# Mutating a nanobody against a DUF4339 domain

The target is a DUF4339 domain-containing protein from Pirellulaceae: MATRWFYKLGGRTEGPISGADLLVKVREGVIKQGSWVRKDDSAWFPAEEVNGLFEAAFRDQPGKISKETPTEYHGD

The starting nanobody is: QVQLQESGGGLVQAGGSLRLSCTASGRSISDFSVGWFRQAPGKDREFVAAIGRLRGSTDNAGSVKGRFTISRDNAKNTVYLQMNSLKPEDTAVYYCAALRIPFDDSEEDEIYWGQGTQVTVSS

Here is the predicted structure of the unmutated complex.
């Protein structure tokens, strides 16, 4: 199954959305670096902590190379 | 793979302080966001504090805000939880967890838990 993303907006949980849709939300400024996101059944964490997300969203506004591998979180 | 080992737990009187350590081996702790969680007898595991990997942003549960401080020392491959003004209700087993969530679907999510360290605060 495709990865499902969720994000908080105005106290509401939004999602599930695809990774492609998550990128759109980041590009539009709906999801900011401090916005809370969740991957599948993970805990909530700031969007900036998703390895490679902002790099992927802004690849056409470049100058950066990600130095980190993206992460994993299960359960609670 | 990364292994996490907590240390620094023990028995302390109310009002006292302890510093917990979470030392990683196998991989650099700098690859991970790190959180501290605790579980008291008969209660669910609860979030205590977390520190990000990119800018070292921190978050604390309301019940420990102003008393606990999370920090990281990537050169020592260690994350700390400084616990001040301890209260009996802080008594619990404390766990650290290392979290790596990739955006790229070709990579797996990673979460690694330590085995826990007991903190007991006597009145």
């Amino acid at each position: 199954m495709a990865t499902r993303w969720f994000y908080k907006l105005g106290g509401r949980t939004e999602g599930p959305i695809s990774g492609a849709d998550l990128l759109v939300k980041v590009r539009e400024g709906v999801i900011k670096q401090g916005s809370w996101v969740r991957k599948d059944d993970s805990a909530w964490f700031p969007a900036e902590e998703v390895n490679g997300l902002f790099e992927a969203a802004f690849r056409d506004q470049p100058g950066k190379i990600s130095k980190e591998t993206p992460t994993e979180y299960h359960g609670d | 793979q990364v292994q996490l080992q907590e240390s620094g737990g023990g028995l302390v009187q109310a009002g006292g302080s302890l510093r917990l350590s979470c030392t990683a081996s196998g991989r650099s702790i700098s690859d991970f966001s790190v959180g501290w969680f605790r579980q008291a007898p008969g209660k669910d595991r609860e979030f205590v504090a977390a520190i990000g990997r990119l800018r070292g942003s921190t978050d604390n549960a309301g019940s420990v805000k102003g008393r606990f401080t999370i920090s990281r020392d990537n050169a020592k491959n260690t994350v700390y939880l400084q616990m001040n003004s301890l209260k009996p209700e802080d008594t619990a087993v404390y766990y650290c967890a290392a979290l790596r969530i990739p955006f790229d679907d070709s990579e797996e999510d990673e979460i690694y838990w330590g085995q826990g360290t007991q903190v007991t605060v006597s009145s």

The site spans the target's helical residues around Leu23, Glu49 and Leu53, strand residues including Trp36 and Lys39, and loops carrying Ser42 to Pro46 and Asn51. Every structure and binding verdict here is a computed prediction rather than a measurement.

Each trial mutates the parent sequence, the best binder so far. Numbering is sequential along each chain, not by an antibody scheme.

## Trial 1

Problem: Predict the effect of Ser57 to Lys, in CDR2, on complex formation.

Solution: Complex formation is predicted to be unaffected. Ser57 hydrogen bonds to target Glu48. In a shifted pose, lysine instead bonds to the backbone of target Gly34 and lies against Trp36 and Pro46, apparently an even trade.

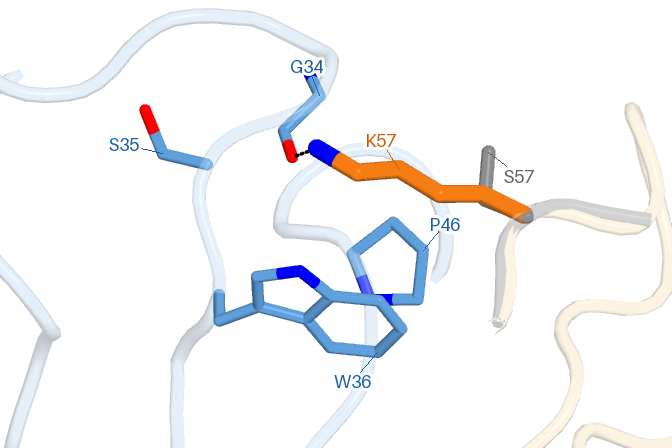
Ser57 to Lys near target Gly34, Trp36 and Pro46, with the old binder overlaid on the new pose, the old side chain gray, the new orange and target residues blue. Throughout, dashed lines are the polar contacts of just the one model drawn; some don't hold up in repeat predictions, and the text doesn't count them.

## Trial 2

Problem: Is this binder improved by Ile101 to Ala, in CDR3?

Solution: It appears not; predicted binding holds level. Alanine gives up packing against target Lys39 and Phe45 but keeps the backbone hydrogen bond to Asn51. The pose shifts, and new contacts, including binder Phe47 against target Trp44, may compensate.

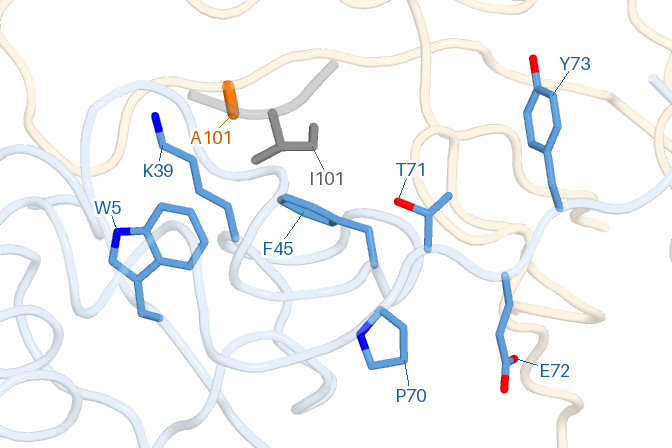
Ile101 to Ala near target Lys39 and Phe45.

## Trial 3

Problem: Is Leu54 to Asn, in CDR2, expected to enhance or reduce affinity?

Solution: It is expected to do neither. Both side chains only graze target Glu48 and Glu49, so polarity seems to matter little here, although the pose shifts.

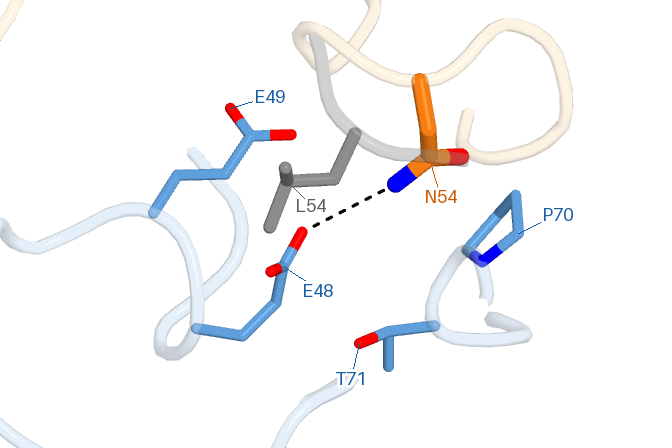
Leu54 to Asn near target Glu48 and Glu49, with the old binder overlaid on the new pose.

## Trial 4

Problem: Sort Arg53 to Pro, in CDR2, into stronger binder, weaker binder or no change.

Solution: A weaker binder is predicted. Arg53 hydrogen bonds to target Asn51 and, through its backbone, to Glu49. Proline lacks both a polar side chain and a backbone NH, and it constrains the loop. Any of these could matter, but no reliable pose emerges to check.

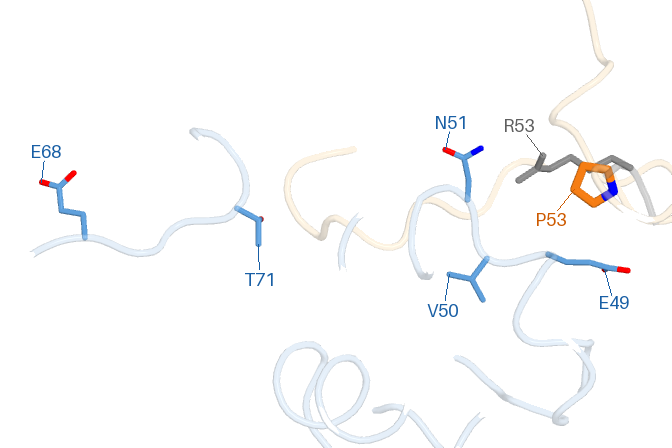
Arg53 to Pro near target Glu49 and Asn51.

## Trial 5

Problem: In which direction does Leu54 to Tyr push binding?

Solution: Predicted binding stays put. The pose shifts, and tyrosine rests against target Glu48 while its backbone bonds to Glu49. The added contact brings no evident benefit.

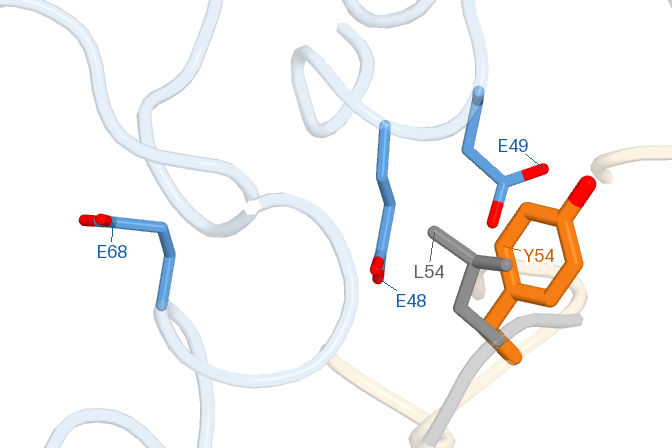
Leu54 to Tyr near target Glu48 and Glu49.

## Trial 6

Problem: Predict the effect of Phe103 to Val, in CDR3, on complex formation.

Solution: Complex formation is predicted to be disfavoured. The ring sits in a largely hydrophobic patch of target Trp5, Gly19, Leu22, Leu23, Leu53 and Ala56. Valine is probably too short to fill it, though the variant's placement is uncertain.

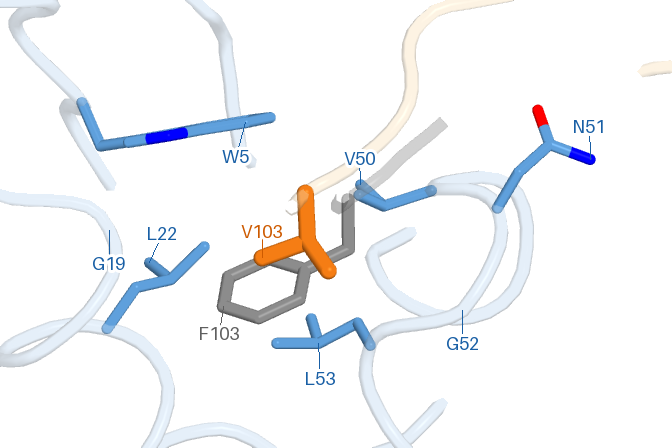
Phe103 to Val near target Trp5, Leu22 and Leu53.

## Trial 7

Problem: Is this binder improved by Phe103 to Tyr?

Solution: It appears so; predicted binding strengthens. Tyrosine keeps the backbone bond to target Asn51 and much of the ring packing, losing Trp5 and Leu22 but adding Gly52. The pose shifts and other contacts change too, so the hydroxyl's own contribution is unclear. Tyr103 joins the parent sequence.

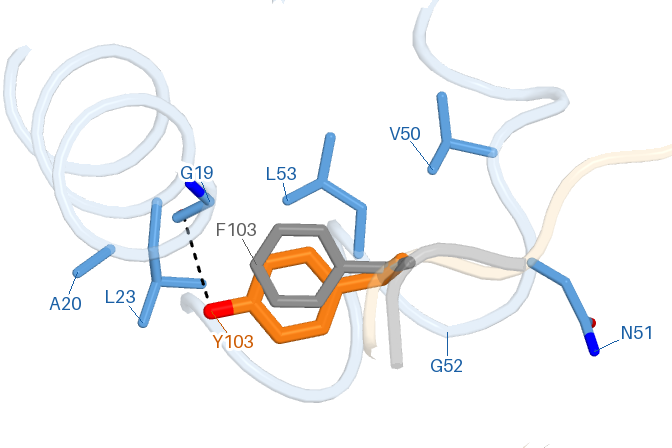
Phe103 to Tyr near target Gly19, Leu23 and Leu53.

## Trial 8

Problem: Is Tyr103 to Gly expected to enhance or reduce affinity?

Solution: It is expected to reduce affinity sharply. Glycine leaves no side chain to cover target Leu23, Leu53 and Ala56, and it may loosen the loop. The complex can no longer be modelled with confidence.

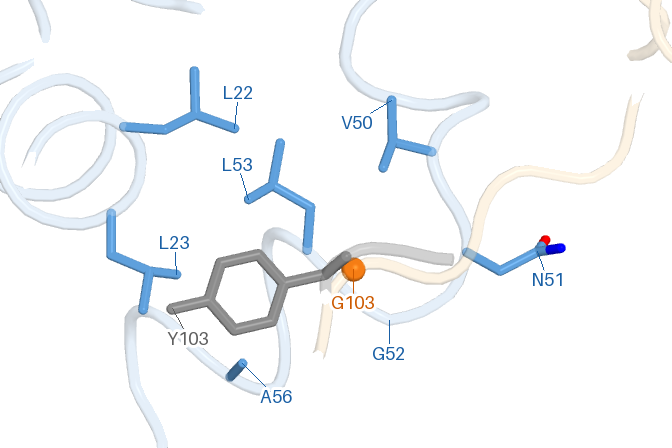
Tyr103 to Gly near target Leu23, Leu53 and Ala56.

## Trial 9

Problem: Sort Leu99 to Glu, in CDR3, into stronger binder, weaker binder or no change.

Solution: A stronger binder is predicted. Leucine contacts target Ala43 and Phe45. Glutamate lies along Ser42 and Ala43 and hydrogen bonds to the Ala43 backbone, suggesting that this loop rewards a polar partner. Binder Tyr103 also gains contact with target Leu22. Glu99 is carried forward.

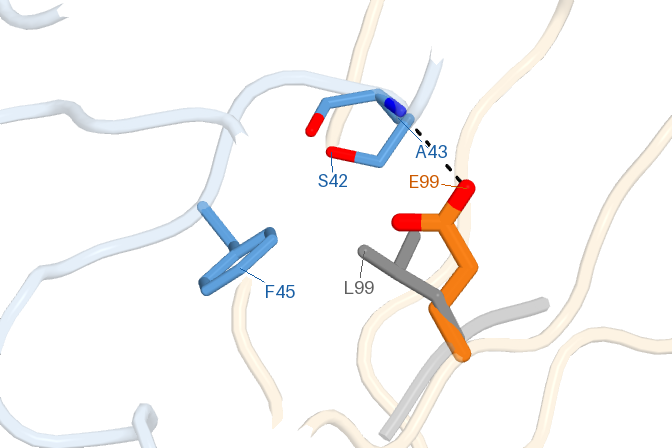
Leu99 to Glu near target Ser42, Ala43 and Phe45.

## Trial 10

Problem: In which direction does Ser33 to Ile, in CDR1, push binding?

Solution: Steeply downward, by prediction. Isoleucine presses against target Phe45 and Glu49 but cannot make serine's hydrogen bond to Glu49. Binder Glu99 also loses its bond to target Ala43, so the extra bulk may disturb neighbouring contacts.

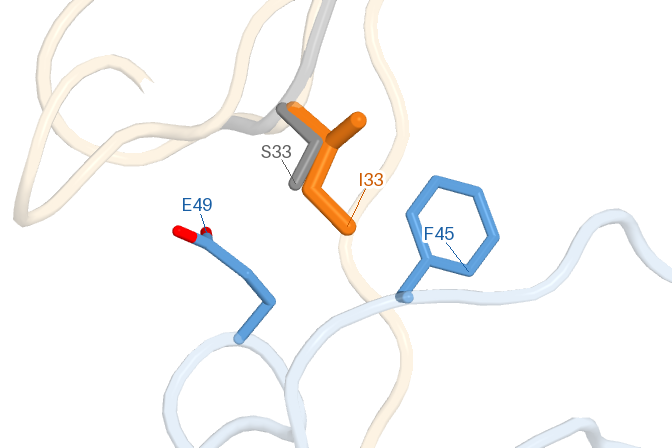
Ser33 to Ile near target Phe45 and Glu49, with the old binder overlaid on the new pose.

## Trial 11

Problem: Predict the effect of Glu99 to Ile on complex formation.

Solution: Complex formation is predicted to be strongly disfavoured. Isoleucine leans on target Phe45, abandoning Ser42 and Ala43. The lost hydrogen bond to Ala43 is a likely cause, though binder Ile101 and Asp105 lose contacts too.

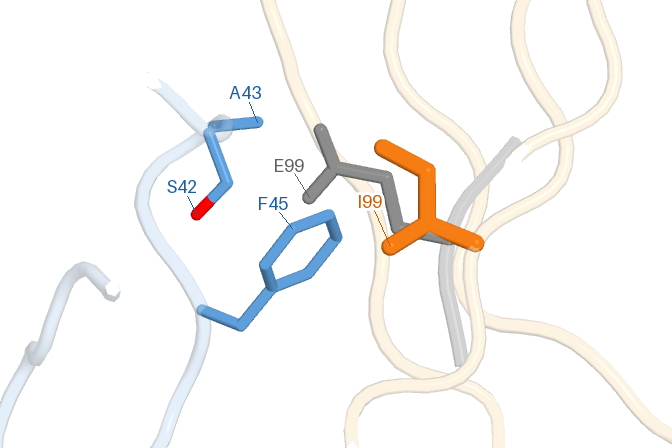
Glu99 to Ile near target Ser42, Ala43 and Phe45.

## Trial 12

Problem: Is this binder improved by Thr58 to His, in CDR2?

Solution: It appears not; the prediction hardly moves. Either residue merely brushes target Trp36, suggesting a peripheral position.

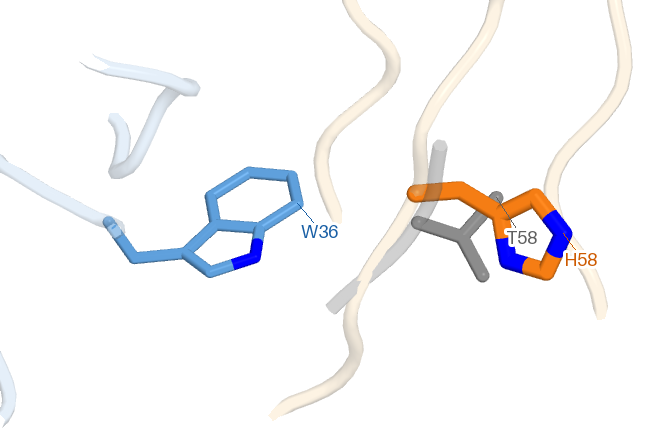
Thr58 to His near target Trp36.

## Trial 13

Problem: Is Arg55 to Ala, in CDR2, expected to enhance or reduce affinity?

Solution: It is expected to reduce affinity greatly. Arginine lies against target Glu48 and forms a salt bridge with it, while alanine scarcely reaches Glu49. This acidic surface seems to need the long, positive side chain.

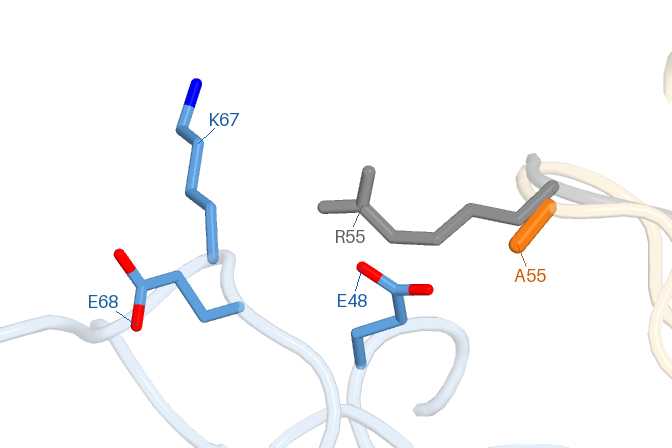
Arg55 to Ala near target Glu48.

## Trial 14

Problem: Sort the binder's Gly52 to Val, in CDR2, into stronger binder, weaker binder or no change.

Solution: A much weaker binder is predicted. Glycine makes only faint contact with target Trp36, Pro46 and Glu49, so lost contacts do not explain this. Valine may crowd the interface or strain the loop, but its pose is too uncertain to tell.

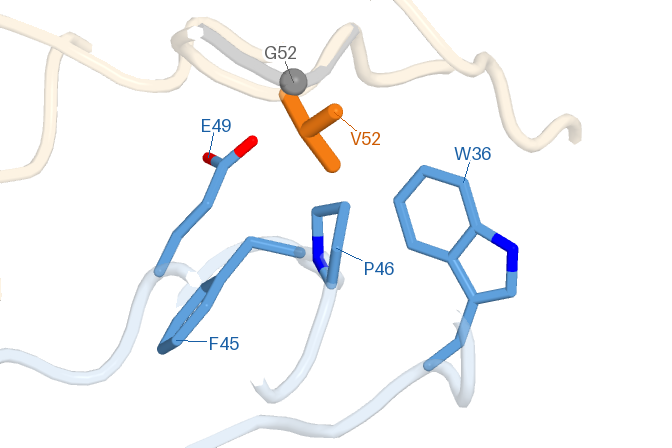
Gly52 to Val near target Trp36, Pro46 and Glu49, with the variant overlaid on the earlier pose.

## Trial 15

Problem: In which direction does Tyr103 to Val push binding?

Solution: Downward, by prediction. In the current parent sequence, tyrosine also hydrogen bonds to the backbone of target Gly19. Valine keeps the backbone bond to Asn51 and touches Val50, Gly52 and Leu53, but misses Gly19, Leu22, Leu23 and Ala56. Again, its reach seems too short.

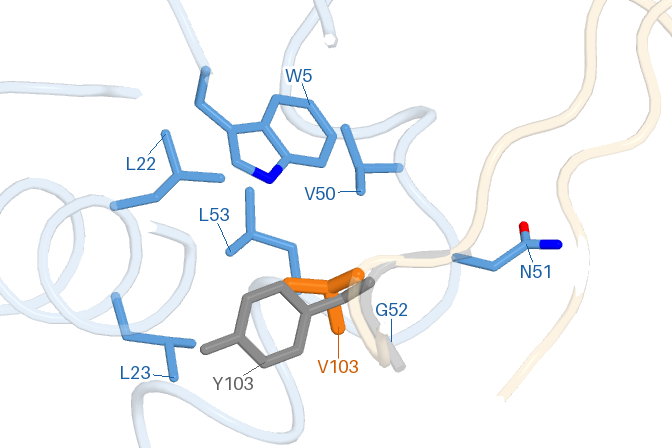
Tyr103 to Val near target Leu22, Leu23 and Leu53.

## Trial 16

Problem: Predict the effect of Glu99 to Val on complex formation.

Solution: Complex formation is predicted to suffer badly. Valine touches target Ser42, Ala43 and Phe45 but cannot hydrogen bond to Ala43, and binder Arg55 and Tyr103 shed contacts. With leucine and isoleucine also trailing glutamate, packing alone seems a poor substitute for that bond.

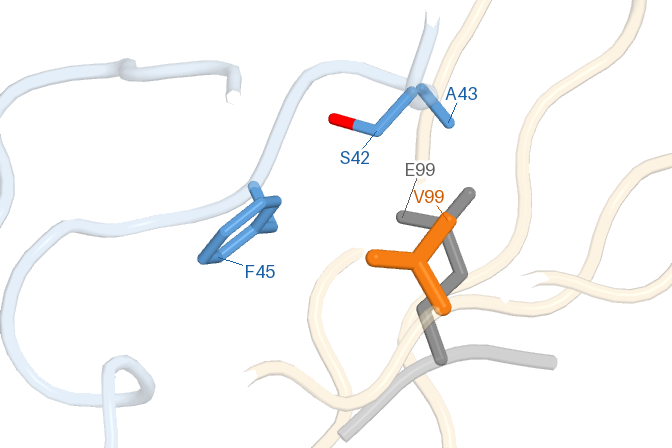
Glu99 to Val near target Ser42, Ala43 and Phe45.

## Trial 17

Problem: Is this binder improved by Leu54 to Ile?

Solution: It appears not; predicted binding is about the same. In this parent sequence, both residues lie against target Glu48 and Glu49 and bond to Glu49 through the backbone, which needs no particular side chain.

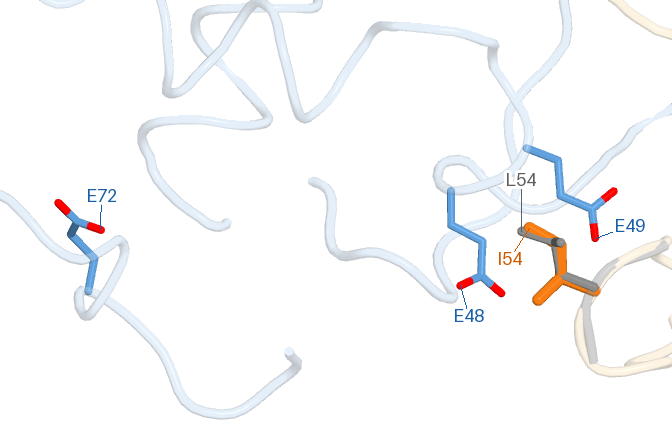
Leu54 to Ile near target Glu48 and Glu49.

## Trial 18

Problem: Is Asp105 to Gln, in CDR3, expected to enhance or reduce affinity?

Solution: It is expected to do neither. Glutamine drops the salt bridge to target Lys39 and just skims Thr3. The bridge seems dispensable, perhaps because binder Asp109 can also pair with that lysine.

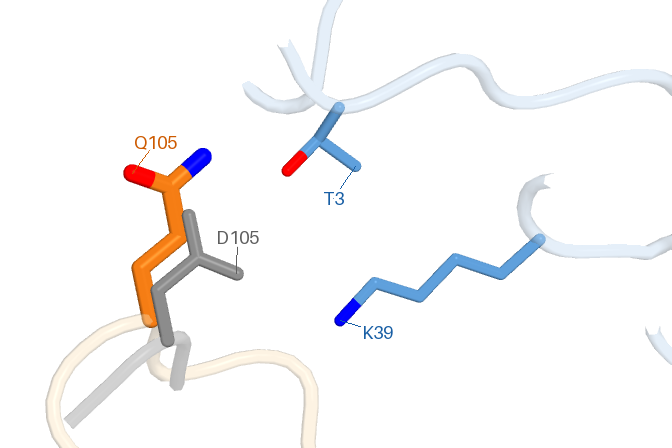
Asp105 to Gln near target Thr3 and Lys39.

## Trial 19

Problem: Sort Pro102 to Asn, in CDR3, into stronger binder, weaker binder or no change.

Solution: A much stronger binder is predicted. Proline has only marginal contact with target Val50 and Asn51. Asparagine hydrogen bonds to Asn51 and, through its backbone, to Lys39, plausibly securing the loop beside binder Tyr103. Asn102 is kept.

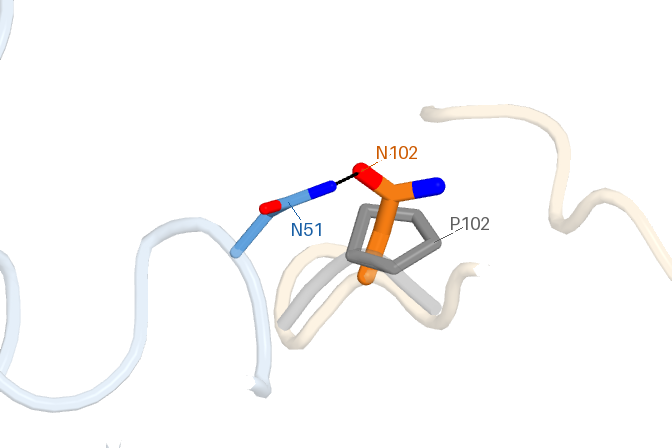
Pro102 to Asn near target Asn51.

## The resulting design

The best design combines Leu99 to Glu, Pro102 to Asn and Phe103 to Tyr. It is predicted to bind far better than the start, with a confidently modelled interface.

Its sequence is: QVQLQESGGGLVQAGGSLRLSCTASGRSISDFSVGWFRQAPGKDREFVAAIGRLRGSTDNAGSVKGRFTISRDNAKNTVYLQMNSLKPEDTAVYYCAAERINYDDSEEDEIYWGQGTQVTVSS

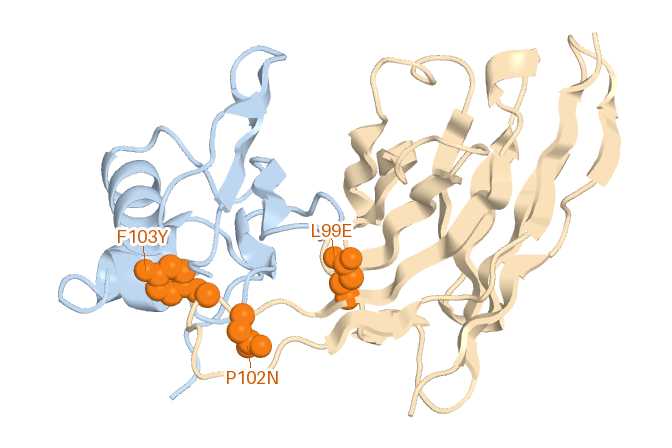
The final complex, with the target pale blue, the binder pale orange and the mutated side chains as orange spheres.

## What this target wants

In CDR3, the predictions favour a large aromatic at 103, preferably tyrosine, covering target Leu22, Leu23, Leu53 and Ala56. They favour hydrogen-bonding residues nearby: Asn102 for target Asn51 and Lys39, and Glu99 for the Ala43 backbone.

Around the target's acidic Glu48 and Glu49, they favour keeping binder Arg53 and Arg55, the small polar Ser33, and glycine at 52. Binder positions 54, 57, 58, 101 and 105 tolerate the substitutions tried.

The predictions argue against small residues at 103, aliphatic ones at 99, proline at 53, alanine at 55, and branched hydrophobic bulk at 33 or 52.